The target is a lipoprotein from Serratia, possibly a single domain of it.

Target sequence: MMGKRTLTLAALTLSLAGCQPAPPSYVENANALIAKQISAISPQTAQCKFAQDGHYWISACSLGNARDTPVFALFEQEGVMQANDNLAIAVVPLNEQARHLSQDPRFTIPVMQRRIPVDAEKASNRLFAQPSR

Its modelled binding site consists mainly of two strands and their adjoining loops, and the design is an 87-residue minibinder.

Starting binder sequence: MIVKLELEVYNDKGEMIQYVEEELKDGESFTKDIPPEAKPVKVIMRIFDENGELLNEFTLNFIGIPTIEFKLPGGLVSIKYEEKPNN

This is the structural model for those sequences.
Amino acid sequence: MMGKRTLTLAALTLSLAGCQPAPPSYVENANALIAKQISAISPQTAQCKFAQDGHYWISACSLGNARDTPVFALFEQEGVMQANDNLAIAVVPLNEQARHLSQDPRFTIPVMQRRIPVDAEKASNRLFAQPSR
Amino acid sequence: MIVKLELEVYNDKGEMIQYVEEELKDGESFTKDIPPEAKPVKVIMRIFDENGELLNEFTLNFIGIPTIEFKLPGGLVSIKYEEKPNN
């Protein structure tokens, strides 16, 4: 991860056009908003990563503790808006840590009730580069 | 399309302070005003089809947000409360 500035400049001109699809912008926006809100709730700054898992986009956050990794499924919800924010996103918390955070009054991203067939622990482990296979 | 809307609004003690049922057709809108002294902090919104089947359910927490808007296919739902300027 140490060459991001340099690689980003060179990679943006050459690689992004042909190698792999960019994530939808709602995924990047949701991931950033989750990180911001969790960092406001938690004494630790959240670092959140995202990836596709099957048909779903998944965000997992690190709070500096291996057992404190909330995981969310991300959705673009046209027609769900918040005052002062124009984000058309909603989330489904996939583990207890995410569910607990989503109940905090400072977590203002719309929460959907839905069953998502994604193993939160496996998704989190993959995102944070912890090979357990 | 006709949808049935349920809104539950809760205060900071977890008590329901408003319950709303509304039917909306495409292009209809509705607004619910809630007094800020009621201290609303959470909304649960349920959307049903015309046969009464649940299409979606959202929970939204808010603090100090004066207006919450939900845009449905063909409609708009607003939940408002007014902050007092001298408090």

At the outset, binder Glu57 and Thr59 pair with the backbone of target Gln113 and Val111, while binder Glu69 and Lys71 pair with target Met81 and Gly79. Every structure and every effect on binding described here comes from computation rather than experiment. Each variant is compared with the parent sequence, the best design up to that point.

The first swap, F58Y, adds a hydroxyl to a strand residue that rests against target Gln77, Val80 and Met112. It is computed to be favorable and is kept. Tyr58 hydrogen-bonds to Gln77, and the binder shifts to gain contacts with target Pro105, Arg106 and Met81. The benefit may come from the new bond, the repositioning or both.

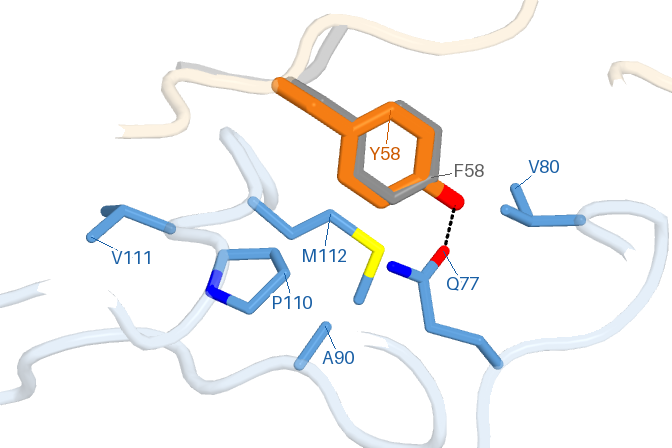
F58Y near Gln77, Val80 and Met112, with the old side chain gray, the new one orange and target residues blue. Only one of the repeated predictions is pictured each time, with dashes for its possible hydrogen bonds; some don't hold up in repeat predictions, and the text doesn't count them.

On the same strand, N56E replaces an asparagine that hydrogen-bonds to target Arg114. The variant is more likely to bind, by the model, and becomes the parent sequence. Glu56 forms a salt bridge with Arg114 and touches target Met112. Charge pairing probably explains the gain, which comes despite lost backbone bonds at binder Val77.

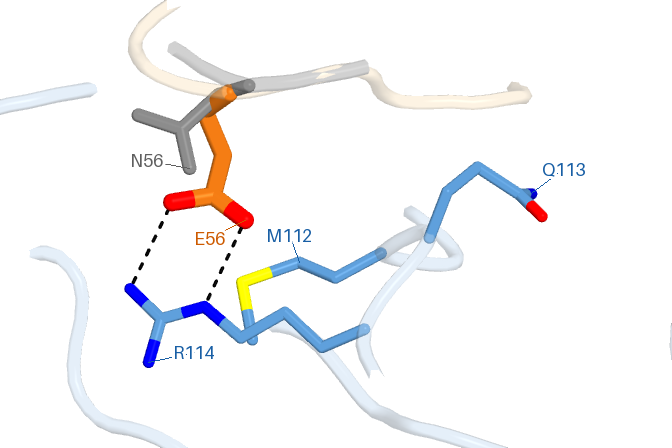
N56E beside target Met112, Gln113 and Arg114.

K42R changes a strand lysine that has no stable contact with the target. It is predicted to be neutral and is not adopted. Arginine keeps the charge and likewise finds no partner.

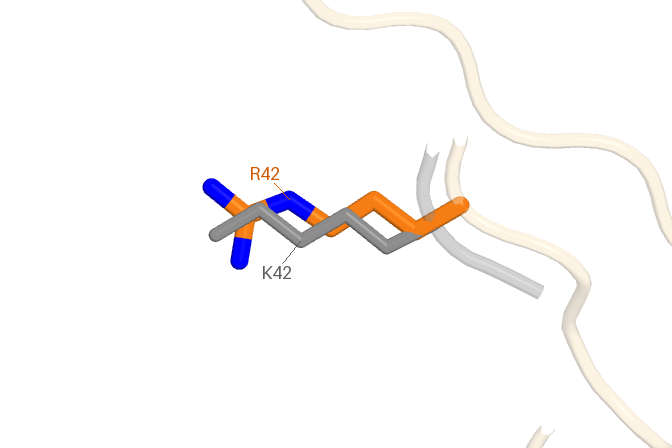
K42R, with no target residue near enough to show.

L60I/F62Y alters two strand residues: Leu60 lies against target Pro110, and Phe62 grazes target Pro105. The pair is predicted to be strongly deleterious. Ile60 still meets Pro110, but Tyr62 makes no lasting contact, and the binder shifts, losing packing against target Pro105 and Met81. Either swap could be responsible.

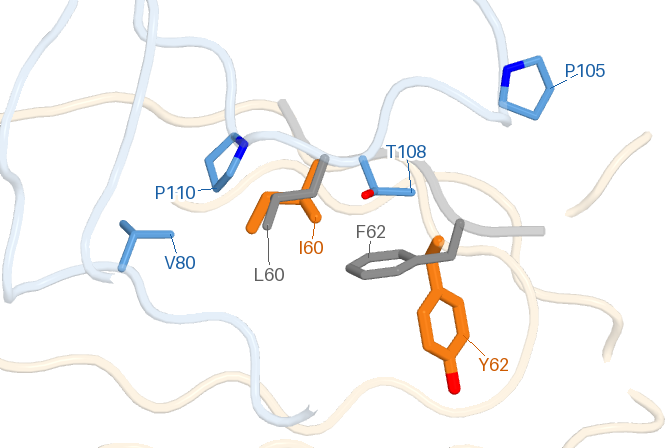
L60I/F62Y near target Pro105, Thr108 and Pro110.

E56K/G75S changes the glutamate paired with target Arg114 and a loop glycine that brushes target Gly79 and Val80. By the model, this variant is far less likely to bind. It cannot be placed reliably on the target, so its contacts are unknown. Repulsion between binder Lys56 and Arg114 is plausible, although the serine may contribute.

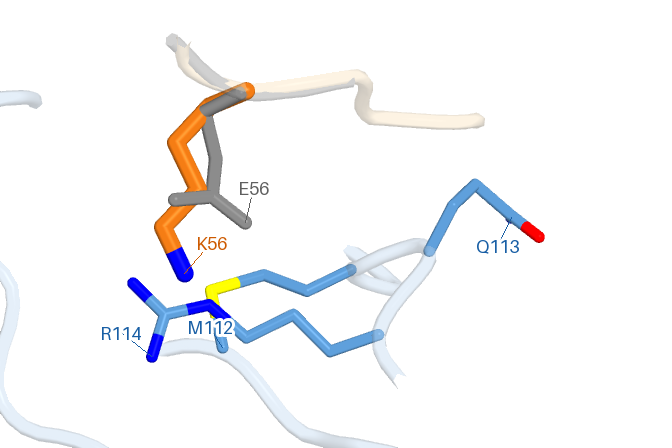
E56K overlaid on the parent's pose, near target Met112 and Arg114.

P40S/G75K/E83Y replaces a strand proline that contacts target Pro105, the same glycine, and a loop glutamate with no steady partner. The combination is computed to be unfavorable. Ser40 only skims Pro105, Lys75 holds no contact, and Tyr83 scarcely reaches target Asn84. Reduced packing on target Val80 and Met81 may account for the decline.

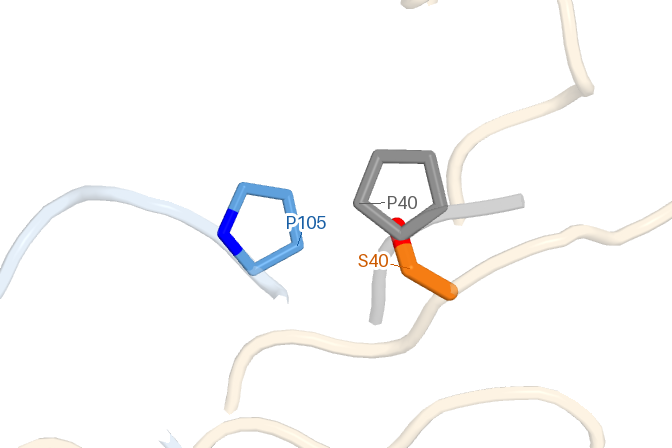
P40S beside target Pro105.

F62Y/E83Y combines swaps at Phe62, lightly touching target Pro105, and the unengaged Glu83. The effect is predicted to be strongly deleterious. Neither tyrosine settles against the target, and the binder moves, shedding contacts with target Pro105 and Met81. Both variants containing F62Y fare badly, which casts suspicion on that hydroxyl without isolating it.

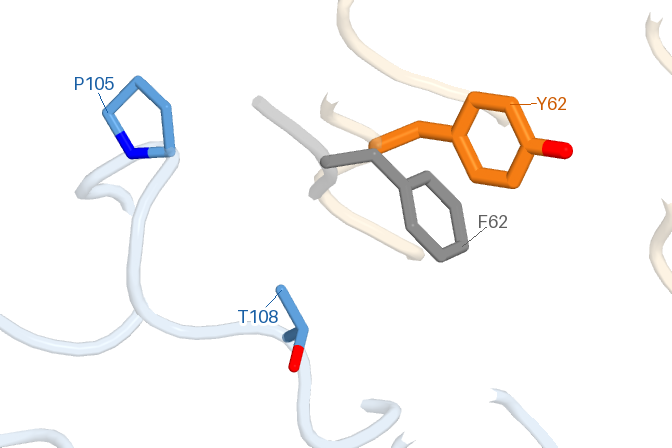
F62Y near target Pro105 and Thr108.

In L60H/N61Y/Y81F, all three positions are at the interface. Leu60 meets target Pro110, Asn61 bonds to the backbone of target Ser102 and touches Pro105, and loop residue Tyr81 engages target Asn84. The variant is less likely to bind, by the model. His60 gains a bond to the backbone of target Thr108, but Tyr61 retains only packing and Phe81 lets go of Asn84. The lost hydrogen bonds may outweigh the new one.

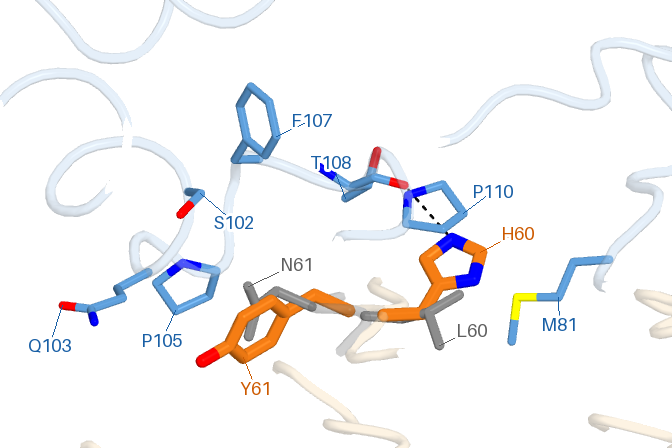
L60H/N61Y among target Ser102, Pro105, Thr108 and Pro110.

I79R acts on a strand isoleucine that lies against target Met81 and Ala83 and pairs with the backbone of Gln82 and Asn84. It is computed to be highly unfavorable. Arg79 keeps none of these contacts, and the binder is displaced. A long, charged side chain seems poorly suited to this nonpolar patch.

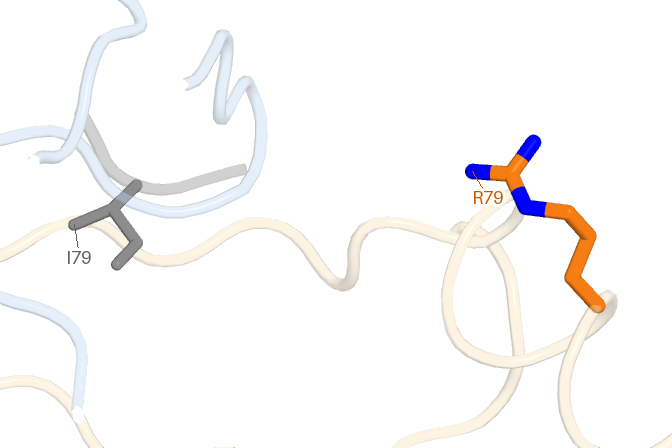
I79R with the parent overlaid on the new pose and no target residue in range.

T67V exchanges a hydroxyl for a methyl group at a strand position without steady target contact. The swap is predicted to be strongly deleterious. Val67 just reaches target Met81, while the binder shifts and loses other contacts there and at target Pro105. The residue's own contacts do not explain so large an effect.

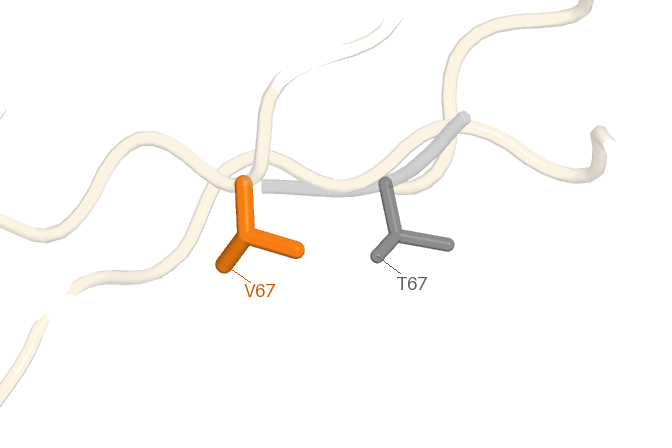
T67V with the parent overlaid on the new pose and no target residue nearby.

Y81N removes the ring from a loop residue that lies against target Asn84 and makes a backbone hydrogen bond to it. The result is much less likely to bind, by the model. Asn81 has no stable contact and the binder repositions, suggesting that tyrosine helps secure this end of the interface.

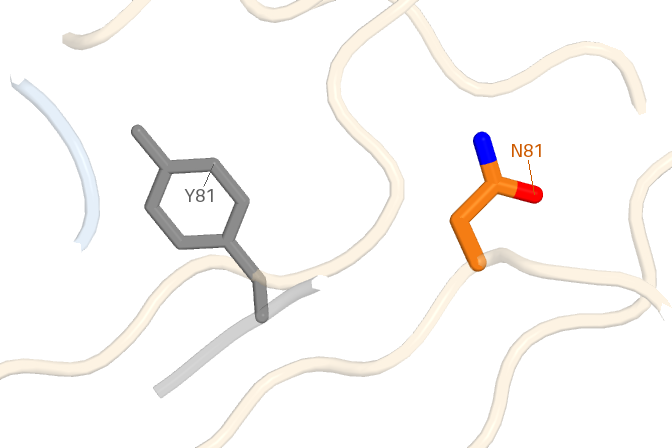
Y81N with the parent overlaid on the new pose and no target residue close by.

K42R/L60I/I68V makes three conservative strand swaps, and of the old residues only Leu60 contacts the target, at Pro110. The set is predicted to be beneficial, and all three are carried forward. Ile60 stays on Pro110, Arg42 and Val68 remain unengaged, and binder Asn61 gains a bond to the backbone of target Asp104. Since K42R alone is neutral, subtle repacking by the other swaps is a possible cause.

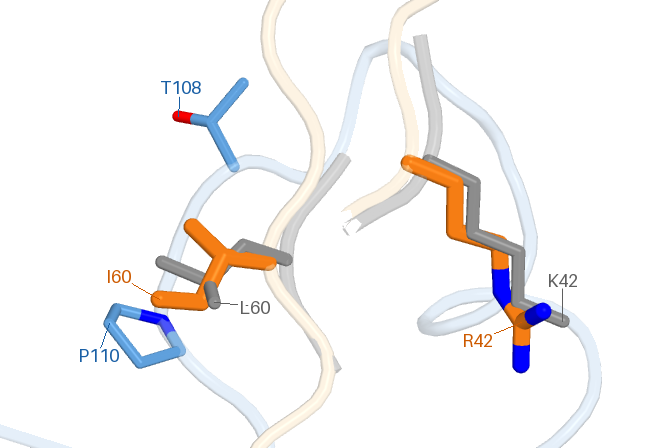
L60I and K42R, with target Thr108 and Pro110.

G75K, now on its own, replaces the glycine that lightly touches target Gly79 and Val80. It is computed to be unfavorable. Lys75 finds no partner, and neighboring binder Leu76 loses its packing against target Val80 and Met81. Glycine may permit a loop shape that seats the leucine.

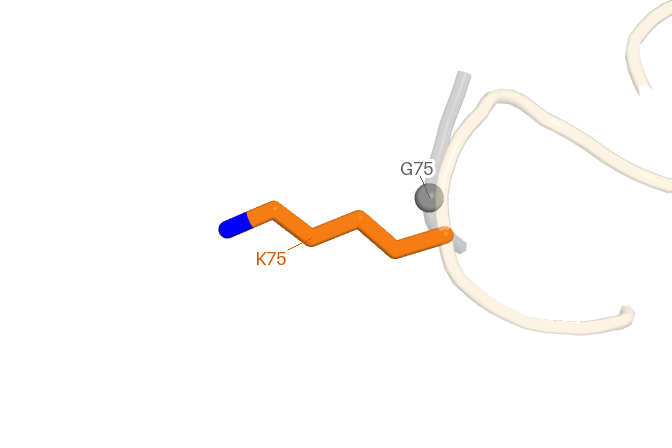
G75K, with no target residue near enough to show.

P40S/I79Y changes the proline next to target Pro105 and the isoleucine on target Met81. This variant is more likely to bind, by the model, and becomes the parent sequence. Ser40 makes only marginal contact, whereas Tyr79 preserves the backbone bonds to target Gln82 and Asn84 and spreads across Met81, Gln82 and Ala83. Broader packing is a plausible reason, though the swaps are not tested separately.

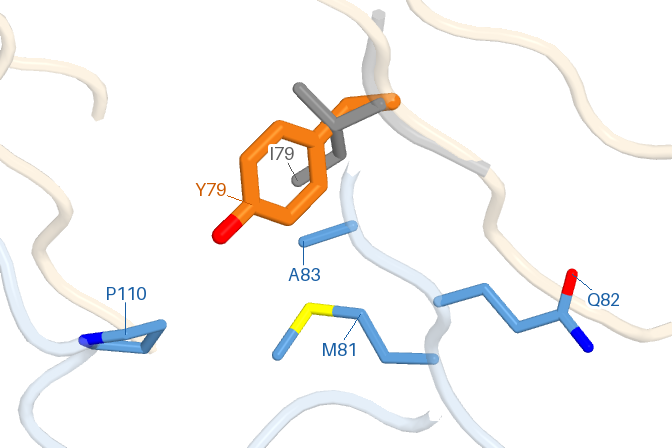
I79Y beside target Met81, Gln82 and Ala83.

R42E/Y58F/I63V alters three strand residues. Arg42 has no steady contact, Tyr58 bonds to target Gln77 and nestles against Met81, Ala90 and Met112, and Ile63 touches target Pro105 and Arg106. The combination is computed to be highly unfavorable. No dependable model of the complex emerges, so contacts cannot distinguish among the charge reversal, the lost hydroxyl and the shorter side chain.

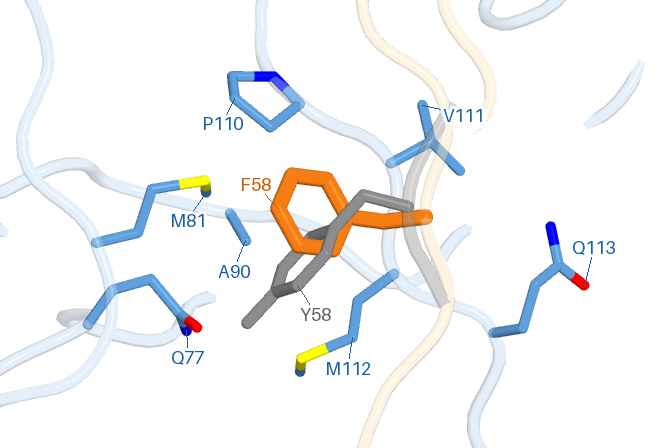
Y58F overlaid on the parent's pose, near target Gln77, Met81, Ala90 and Met112.

K80S shortens a strand lysine that forms a salt bridge with target Asp85. It is predicted to be neutral, and the parent sequence stands. Ser80 rests against target Asn84 instead, so either that contact compensates or the bridge contributes little.

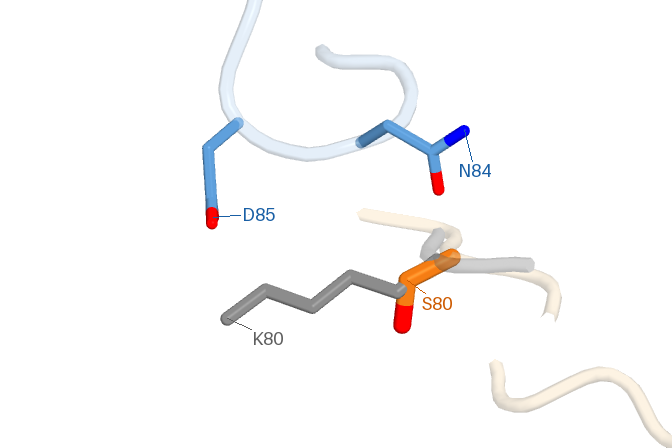
K80S beside target Asn84 and Asp85.

Y58F/Y79I restores two starting residues, replacing the tyrosines that bond to target Gln77 and cover target Met81 through Ala83. By the model, the reverted design is less likely to bind. Phe58 loses Gln77, Ile79 retains only Met81 packing and backbone pairing with target Gln82, and binder Lys80 loses its salt bridge. These losses probably account for the decline, in unknown shares.

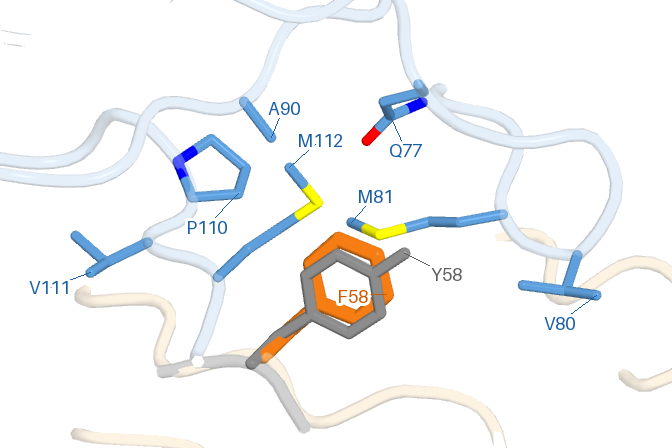
Y58F among target Gln77, Val80, Met81 and Met112.

L76F/V77W/S78Q enlarges three residues where a loop enters a strand. Leu76 spans target Gly79 through Gln82, Val77 pairs with the backbone of target Val80 and Gln82, and Ser78 grazes Gln82. The change is predicted to be deleterious. Phe76 reaches only Gly79, Trp77 trades its backbone bonds for packing, and Gln78 meets target Met81. Binder Tyr79 also loses its backbone pairing with Gln82, suggesting that the added bulk disturbs strand alignment.

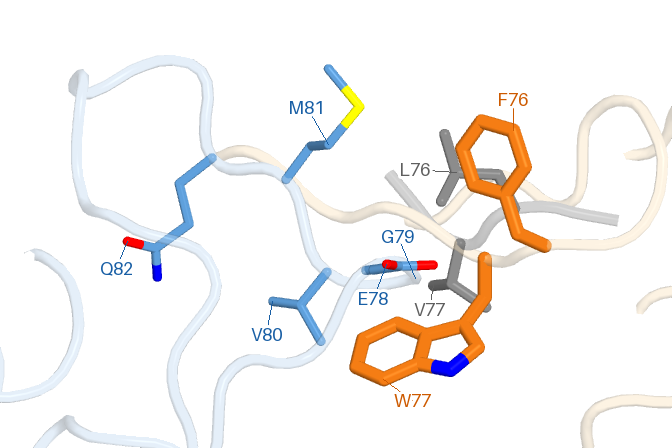
L76F/V77W along target Glu78 through Gln82.

S40A/Y58F removes hydroxyls from the serine that skims target Pro105 and the tyrosine bonded to target Gln77. The pair is predicted to be neutral and is not kept. Ala40 remains peripheral, while Phe58 packs against target Gln77, Val80, Met81, Ala90 and Met112. Ring packing apparently suffices in this background, unless the alanine offsets a loss.

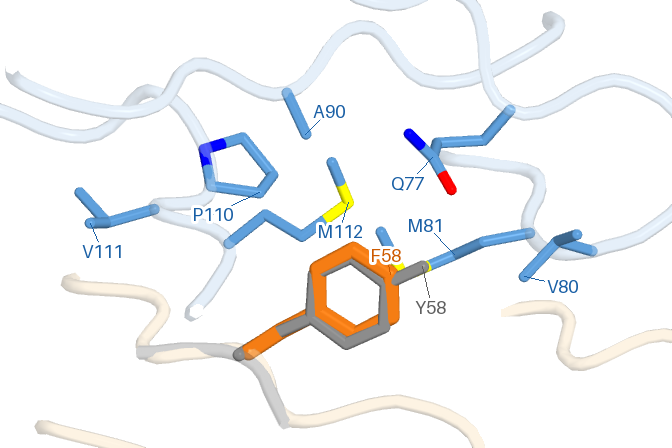
Y58F with target Gln77, Val80, Met81, Ala90 and Met112.

The best design overall carries P40S/K42R/N56E/F58Y/L60I/I68V/I79Y and is far more likely to bind than the starting design, by the model. Its interface is predicted with confidence.

Final binder sequence: MIVKLELEVYNDKGEMIQYVEEELKDGESFTKDIPPEAKSVRVIMRIFDENGELLEEYTINFIGIPTVEFKLPGGLVSYKYEEKPNN

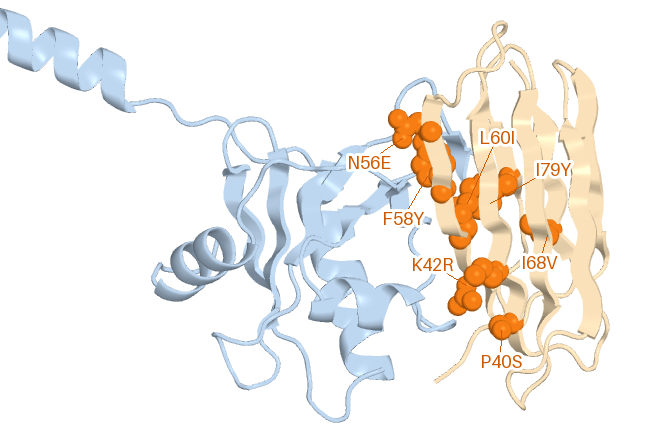
The final complex, with the target pale blue, the binder pale orange and side chains that differ from the start as orange spheres.

Against this target, the predictions favor a binder that pairs backbone to backbone along two segments: binder Glu57 and Thr59 with target Gln113 and Val111, and binder Val77 and Tyr79 with target Val80, Gln82 and Asn84. Along the first, they favor glutamate at binder position 56 opposite target Arg114 and an aromatic ring at 58, where the tyrosine hydroxyl helps early but appears dispensable later. The best design also keeps aliphatic residues at 60 and 63 against target Pro110 and Pro105, and asparagine at 61 to bond with the target's loop backbone. Along the second segment, the favored binder residues are glycine at 75, leucine at 76, a large uncharged side chain such as tyrosine at 79 over target Met81, and tyrosine at 81 beside target Asn84.

The binder swaps to avoid, each predicted to be deleterious alone, are I79R, Y81N, T67V and G75K. Lysine at 56, tyrosine at 62 and added bulk across 76 to 78 also look unfavorable, although that evidence comes only from combined swaps.